Editing a minibinder against a HicB family antitoxin

The target is a type II toxin-antitoxin system HicB family antitoxin from Bacteroidales, or possibly one domain of it: MKKKVKAIISKSDTGFVIMMEGFDWAMSYGDTLEEAKADFENFPQEYIEMSKEAGKEIPPELNNGELEFEYVYDLSGFFKQFPFISATALAKRLGINEGLMRRYKSGCAPVGEMQKKKILDGVHAIGKELLSVQF

The starting design is a helical minibinder of 63 residues: DDEAEFFVRLIRRRLLRELRERGGSHVRKMMGPYARVFKEKFGSERVKRNLRRMEREIQALAQ

A model of the two together, with the target as the first chain:
């Protein structure tokens, strides 16, 4: 019943931007990730209401508001959400060119699918190590 | 054209709500991302002028 769609988290100068994959009109902003998500999740209903008011056909991409968002980071949003993770240090850990990783952080370079998976796997491996830490 | 005006009205509605709830400094942070996407998708100078007018109106109300 609900349509799964990706919502892409990226950075802005002052906060976070979220955009719906496949429907570029759906864009939101928040000072924090949680605020950006809340703003984003209101967008489809607002678009639908305005479409009805204007007598316009509701875009099928919105599935009449029956959407389930899968939030995914681009790397600029990832590093903004986790500022304690050094792009240089992560690149060294993963065997990725440091300059390239800095461009990923700034949003200046596209990230190929194989590279995304390599980075994701590395981040998940670090997460497992962190869970095992004791004090 | 009709799509562009529809989008401008949608953005305006969202920004006015945020102005009431969060204030003018927050709205100014929102306008940059929206303006960039809007300008890239719509190349008409008439549409760009409408976007700039909306920006000025929102900033004036945020004072």
């Amino acid at each position: 019943m609900k349509k799964k769609v990706k919502a892409i988290i990226s950075k802005s100068d002052t906060g976070f931007v979220i955009m719906m994959e496949g429907f570029d009109w759906a864009m939101s902003y928040g000072d924090t990730l949680e605020e950006a998500k809340a703003d984003f999740e209101n967008f489809p209903q607002e678009y639908i209401e305005m479409s009805k008011e204007a007598g316009k056909e509701i875009p099928p991409e919105l599935n009449n508001g029956e959407l389930e968002f899968e939030y995914v980071y681009d790397l600029s949003g990832f590093f903004k959400q986790f500022p304690f993770i050094s792009a240089t240090a992560l690149a060294k850990r993963l065997g990725i060119n440091e300059g390239l990783m800095r461009r990923y952080k700034s949003g200046c370079a596209p990230v190929g699918e194989m590279q995304k998976k390599k980075i994701l796997d590395g981040v998940h491996a670090i997460g497992k190590e962190l869970l095992s830490v004791q004090f | 054209d009709d799509e562009a005006e529809f989008f401008v009205r949608l953005i305006r509605r969202r920004l006015l709500r945020e102005l009431r709830e969060r204030g003018g400094s927050h709205v100014r942070k929102m306008m940059g991302p929206y303006a960039r996407v809007f300008k890239e998708k719509f190349g008409s100078e008439r549409v760009k002028r409408n976007l700039r007018r909306m920006e000025r109106e929102i900033q004036a109300l945020a004072q």

The site on the target has two sides. One is helical, with hydrophobic F43, Y47 and M50 among acidic E35, D39, E46 and E53, and K56 in the loop beyond. The other is a strand carrying M27, S28 and Y29, flanked by loop residues D24, W25 and D31. The binder's first helix lies mostly along the helical side, and its second covers the strand.

Every structure and binding outcome here comes from computational prediction, with nothing measured in a lab. A script picks the edits, and each variant is compared with its parent, the best design so far.

Binder R13, on the first helix, rests against target M50 and forms a salt bridge with E53. If the parent acquires R13G, which way does binding move? Downward, the prediction says. Glycine keeps no steady contact with the target. Losing the charge pair and the packing probably explains the drop, and glycine's flexibility may also loosen the helix. The parent stays.

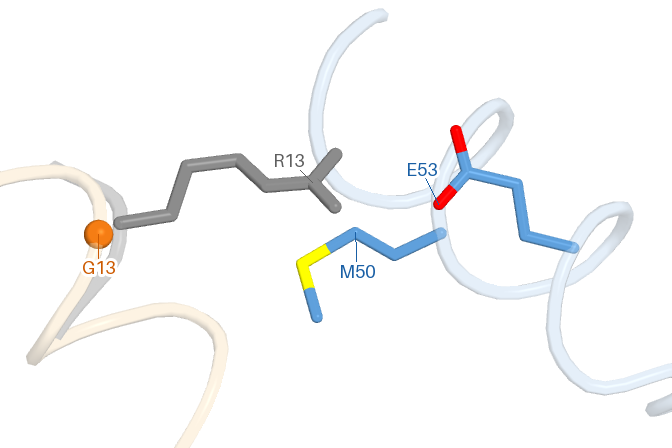
R13G beside target M50 and E53, with the old side chain in gray, the new residue in orange and the target's residues in blue. Dashes in these pictures mark polar contacts in a single prediction; the description keeps to bonds found in a majority of the models.

In the parent, F7 touches target W25, L10 sits against target F43, E46, Y47 and M50, and K41 lies on target W25 while pairing with D24. Would F7M/L10F/K41T hurt the binder's grip? No, it is predicted to improve it. M7 still meets target W25, F10 keeps the leucine's neighbours and reaches W25 too, and T41 only grazes target D24. The larger ring may fill the hydrophobic patch well enough to outweigh the lost salt bridge, though no edit can take the credit alone. This variant becomes the parent.

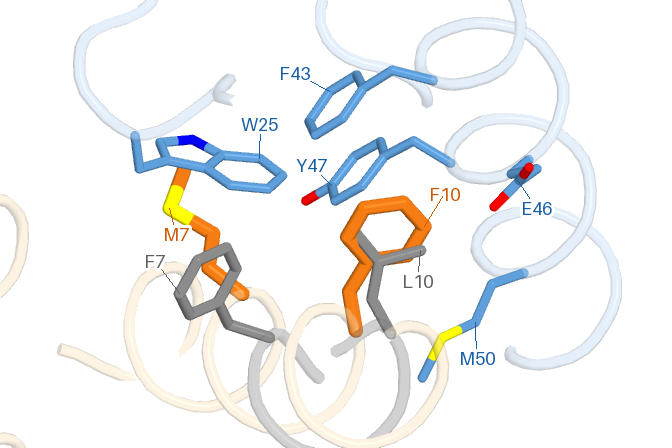
L10F and F7M with target W25, F43, E46, Y47 and M50.

Binder F6 nestles among target Y47, M50, S51, A54 and K56, while M7 touches target W25 and R13 pairs with target E53. Should F6I/M7S/R13Q be avoided? Yes, predicted binding drops. I6 reaches only target Y47 and K56, and Q13 lies on target M50 without the salt bridge. S7 gains hydrogen bonds to target W25 and Y47, but these apparently do not repay the losses.

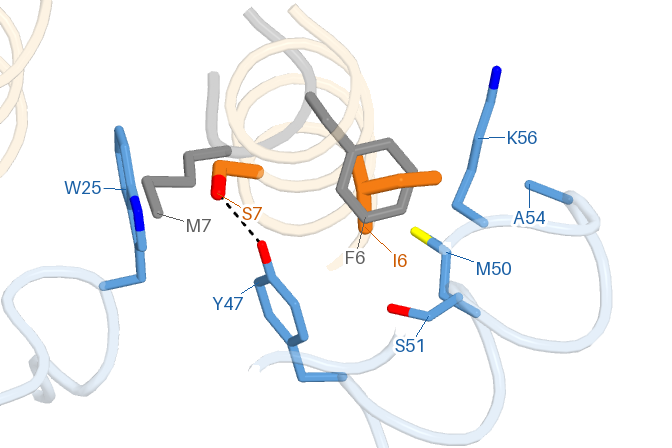
F6I and M7S with target W25, Y47, M50, S51, A54 and K56.

Binder R14 pairs with target D39 and E46, hydrogen bonds to the D39 backbone and leans on F43. Binder Y34 lies against target M27 and bonds to its backbone. With F6 also changed in its niche by target Y47, is binding gained or reduced by F6L/R14E/Y34N? Greatly reduced, in the prediction. No reliable bound arrangement emerges, so there are no new contacts to read. A glutamate facing the target's acids is a plausible cause, as is the removal of the aromatic rings.

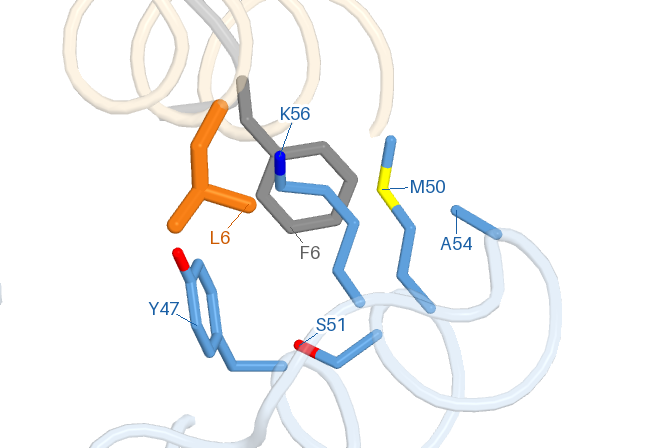
F6L laid onto the parent's pose, with target Y47, M50, S51, A54 and K56.

Binder E18 sits near the like charge of target D39, V37 touches target M19 and M27, and R52, on the binder's third helix, has no lasting contact. What's the verdict on E18I/V37Q/R52D? Favourable: modelled binding improves. I18 just brushes target D39, Q37 lies against target D24 and W25, and D52 stays out of the interface. Binder R14 also moves its hydrogen bond from the backbone of target D39 to that of M27. Relief of charge repulsion is a reasonable explanation, but it cannot be separated from the other changes. All three edits carry forward.

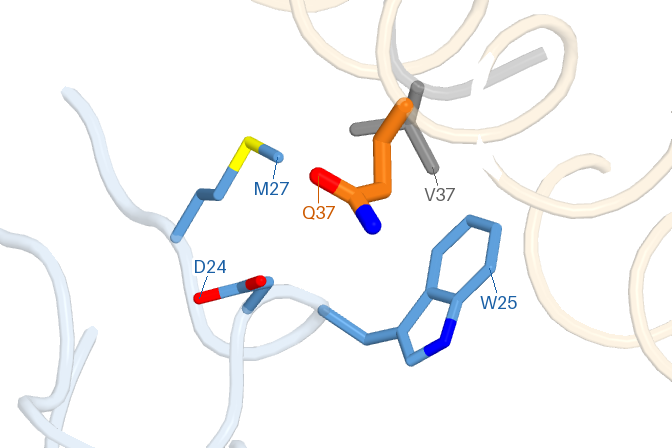
V37Q with target D24, W25 and M27, the old binder laid onto the new pose.

Along the first helix, F6 and F10 share target Y47 and M50, and R14 holds target D39, E46 and the M27 backbone. Is binding diminished in the F6I/F10S/R14M variant? Yes, the computed loss is large, and the binder cannot be placed on the target with confidence. Removing both rings and the positive charge probably leaves this helix too little to hold on with.

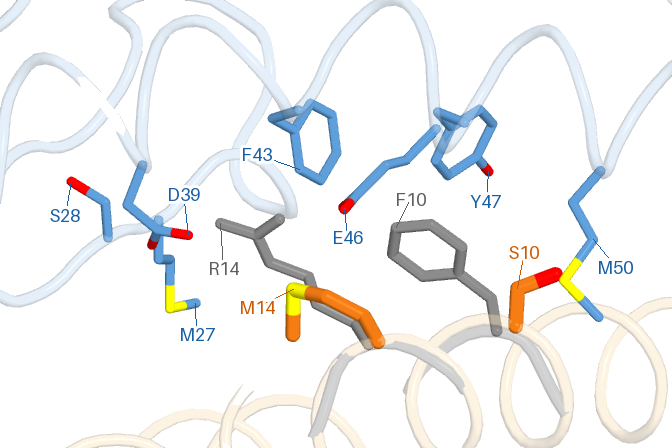
R14M and F10S laid onto the parent's pose, with target M27, D39, F43, E46, Y47 and M50.

Binder H26 touches target Y29 and hydrogen bonds to E35. Suppose the parent takes on H26S: where does binding go? Probably nowhere, as the prediction stays about level. Serine keeps the contact with target Y29 and loses the hydrogen bond, while binder R22 gains links to target D39 and the Y29 backbone, and binder D2 pairs with target K56. Either the histidine's bond matters little or these gains offset it. The parent keeps H26.

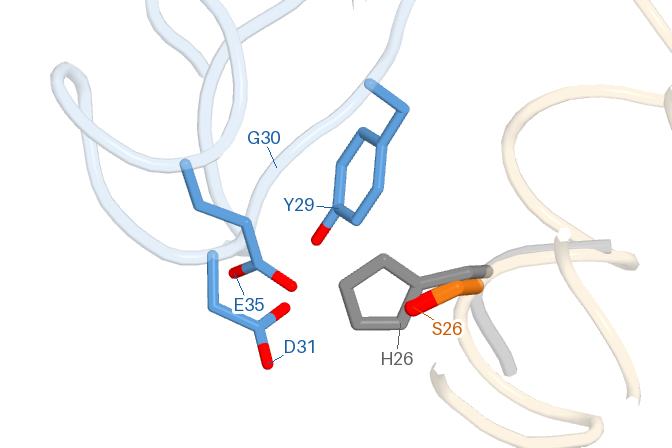
H26S with target Y29, G30, D31 and E35.

Binder E3 pairs with target K56, R9 lies on target M50, and Q37 meets target D24 and W25. Would E3D/R9W/Q37M loosen the binder's hold? Yes, it is expected to weaken binding greatly. Yet D3 keeps the salt bridge, W9 covers target M50 and A54, and M37 touches target M19, W25 and M27. Elsewhere, binder R14 and H26 lose hydrogen bonds while K29 and Y34 gain polar contacts. The contacts do not readily explain so large a fall.

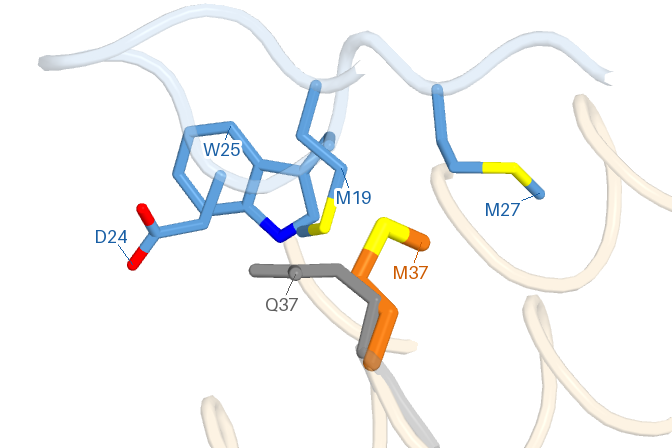
Q37M with target M19, D24, W25 and M27, the old binder laid onto the new pose.

In this parent, M7 sits against target W25 and Y47, while I11 and I18 only skim target W25 and D39, respectively. Is M7R/I11W/I18V one to avoid? Yes, modelled binding falls. W11 settles against target W25 and M27, but R7 lacks the contact with target Y47 and V18 has no steady partner. A charge beside aromatic residues or the tryptophan's bulk may disturb the fit, and binder R22 and H26 both lose contacts with target E35.

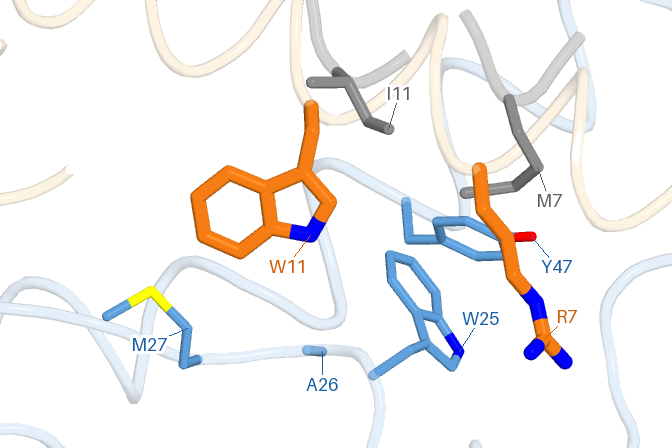
M7R and I11W with target W25, A26, M27 and Y47.

Binder Y34 now lies across target W25 and M27 and hydrogen bonds to the W25 backbone. Does Y34V gain binding or lose it? It loses a great deal, by the prediction. Valine retains only the contact with target M27, and binder F6, M7 and R14 each give up a contact as well. Because this edit comes alone, the loss belongs to position 34. A short, branched side chain probably cannot replace a ring that both covers the surface and carries a hydroxyl within reach of the target's backbone.

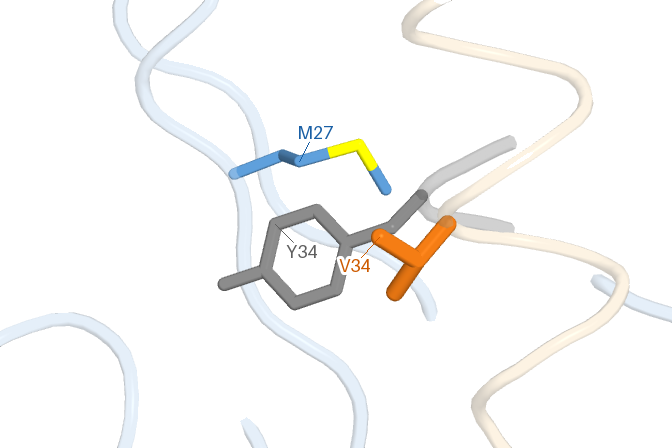
Y34V beside target M27, the old binder laid onto the new pose.

Binder R9 and R13 both rest on target M50, with R13 also bridging to target E53, and I11 lightly touches target W25. How does R9F/I11W/R13N fare? Unfavourably, with much weaker predicted binding. F9 and N13 still meet target M50, and W11 bonds to the target's W25 backbone and presses on M27 and F43. However, the salt bridge to target E53 is gone, as is the one from binder R17 to target D39. Added bulk seems a poor exchange for these charge pairs.

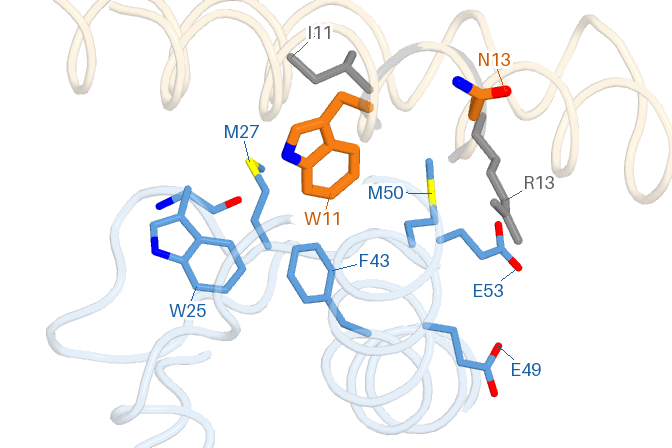
I11W and R13N with target W25, M27, F43, E49, M50 and E53.

Binder R9 touches target M50, F10 covers target F43, E46, Y47 and M50, and M30 runs along target M27, S28 and Y29. Does R9E/F10S/M30R diminish binding? Yes, sharply in the model. The binder shifts on the target, with E9 and S10 touching only target M50 and R30 only target Y29. Thinner hydrophobic packing on both sides of the site is the likely reason.

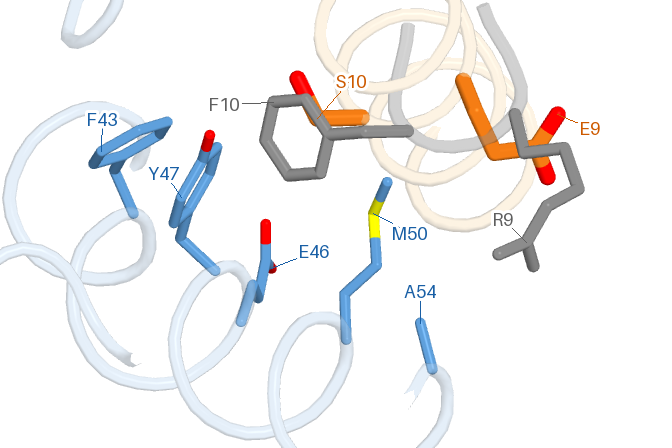
F10S and R9E with target F43, E46, Y47, M50 and A54.

Binder E3 pairs with target K56, R9 meets target M50, and T41 now rests on target W25. If the parent acquires E3W/R9F/T41W, in which direction does binding move? Steeply downward, according to the prediction, which finds no trustworthy pose. The large aromatic side chains may crowd the interface, and tryptophan cannot keep the salt bridge, but there are no contacts to check these ideas against.

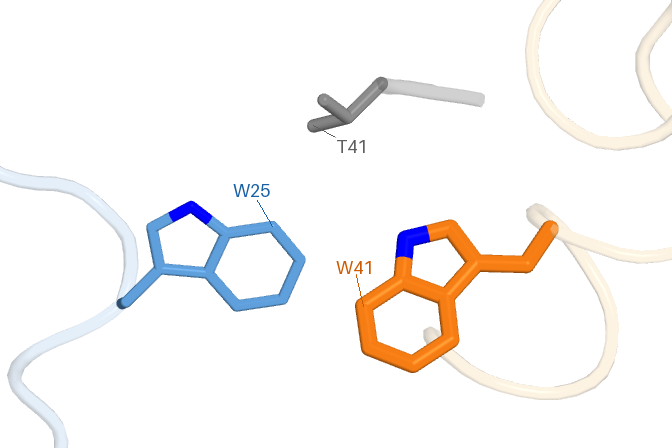
T41W laid onto the parent's pose beside target W25.

Binder S25, on the second helix, has no steady contact with the target. Would S25K hurt the grip? No, computed binding improves. The lysine lies against target Y29 and forms a salt bridge with D31. Elsewhere, binder K29 gains a hydrogen bond to target T14, and binder D2 pairs with target K56. Lysine probably suits this spot because its long hydrocarbon stem can rest on the ring while its charged tip reaches the acid. The edit joins the parent.

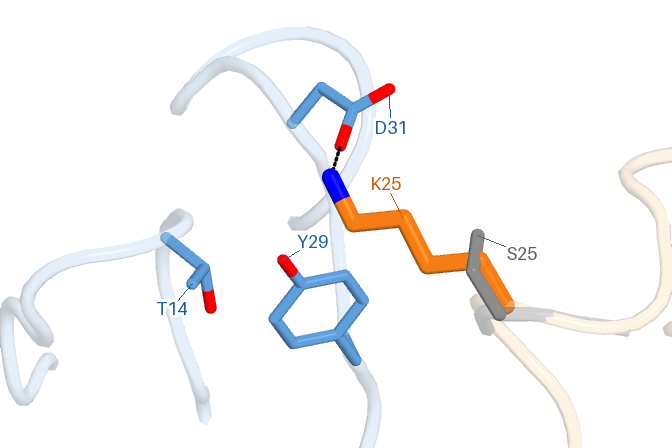
S25K with target T14, Y29 and D31.

Binder D2 pairs with target K56, R9 lies on target M50, and I18 grazes target D39. Should we steer clear of D2F/R9P/I18H? Yes, predicted binding drops a long way. H18 hydrogen bonds to target D39 and P9 still touches target M50, but F2 trades the salt bridge for glancing contact with target W25 and Y47. Proline lacks the backbone NH that a helix relies on, so distortion of the first helix may contribute.

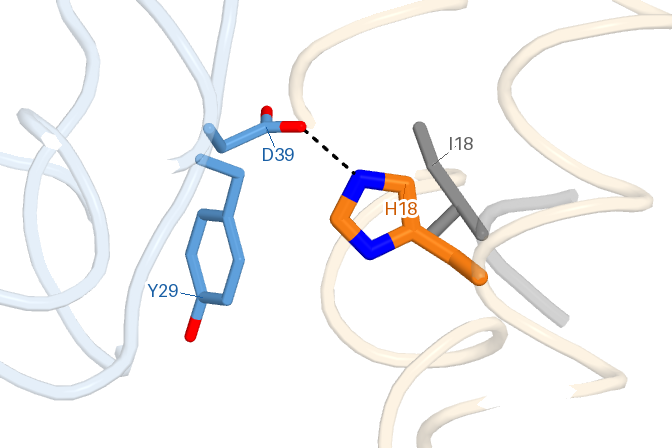
I18H with target Y29 and D39.

Binder F6 and F10 cover the patch around target Y47 and M50, and R14 bridges target D39 and E46. Is binding gained or reduced with F6S/F10Y/R14M? Heavily reduced, in the model, and no dependable complex appears. Tyrosine preserves a ring at position 10, so either that is insufficient without F6 and R14 or its hydroxyl adds a problem of its own.

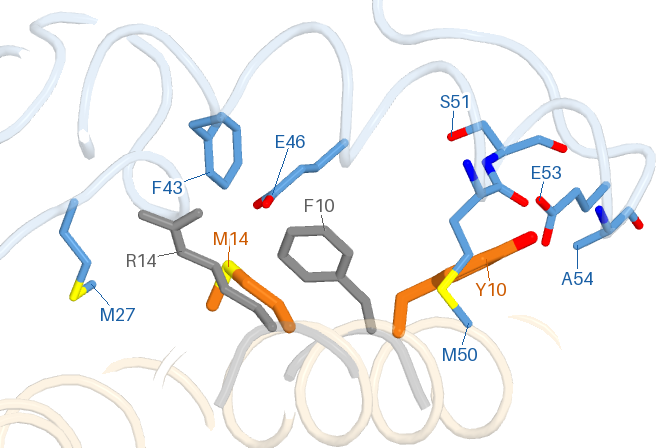
F10Y and R14M laid onto the parent's pose, with target residues including M27, F43, E46 and M50.

Binder E3 pairs with target K56, F10 sits on the patch around target F43 and Y47, and R17 pairs with target D39 and E46. What's the verdict on E3A/F10S/R17E? Unfavourable, with far weaker predicted binding and no convincing placement. The variant removes a ring and a charge partner while pointing an acid toward the target's acids, and any of these could contribute.

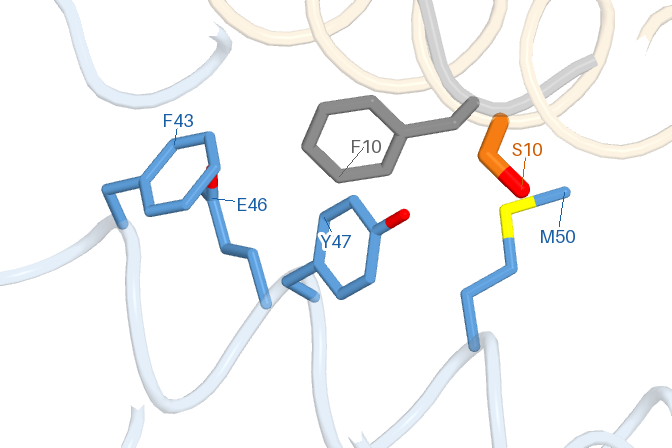
F10S laid onto the parent's pose, with target F43, E46, Y47 and M50.

The best design overall carries F7M/L10F/E18I/S25K/V37Q/K41T/R52D. It is predicted to bind far better than the start, and its interface is modelled with confidence.

Its sequence is: DDEAEFMVRFIRRRLLRILRERGGKHVRKMMGPYARQFKETFGSERVKRNLDRMEREIQALAQ

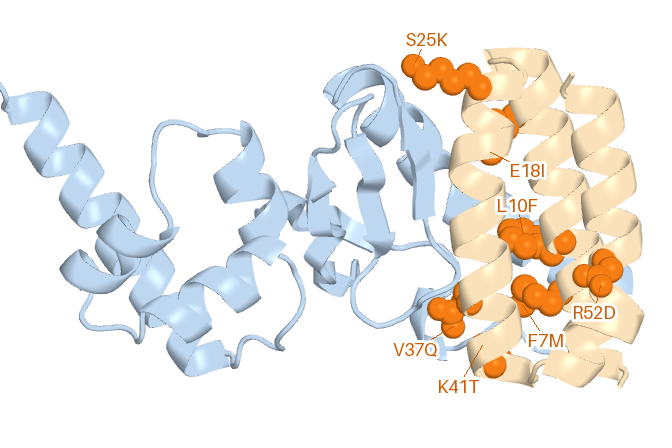
The final complex, with the target in pale blue, the binder in pale orange and side chains that differ from the start as orange spheres.

On the target's helical side, the predictions favour aromatic packing bordered by complementary charges. Binder F6 and F10 cover the patch formed by target F43, Y47 and M50. Binder R13 pairs with target E53, R14 and R17 with target D39 and E46, and D2 and E3 with target K56. Of these positions, only 13 is tested alone, so the case for the others rests on contacts and grouped edits.

On the strand side, the predictions favour tyrosine at binder position 34, against target W25 and M27, and lysine at 25, reaching target Y29 and D31. Single edits support both. Binder M30 supplies hydrophobic packing along the strand, while position 26 tolerates serine.

The predictions argue against shrinking the binder's rings at 6, 10 and 34, removing its interface arginines, placing acids near target D39 and E46, or putting glycine or proline within the first helix. Extra bulk is no shortcut either, since every variant that adds a tryptophan fares worse, though always alongside other edits. What this target appears to want is a close fit on its hydrophobic patches and long, positively charged side chains for the acids around them.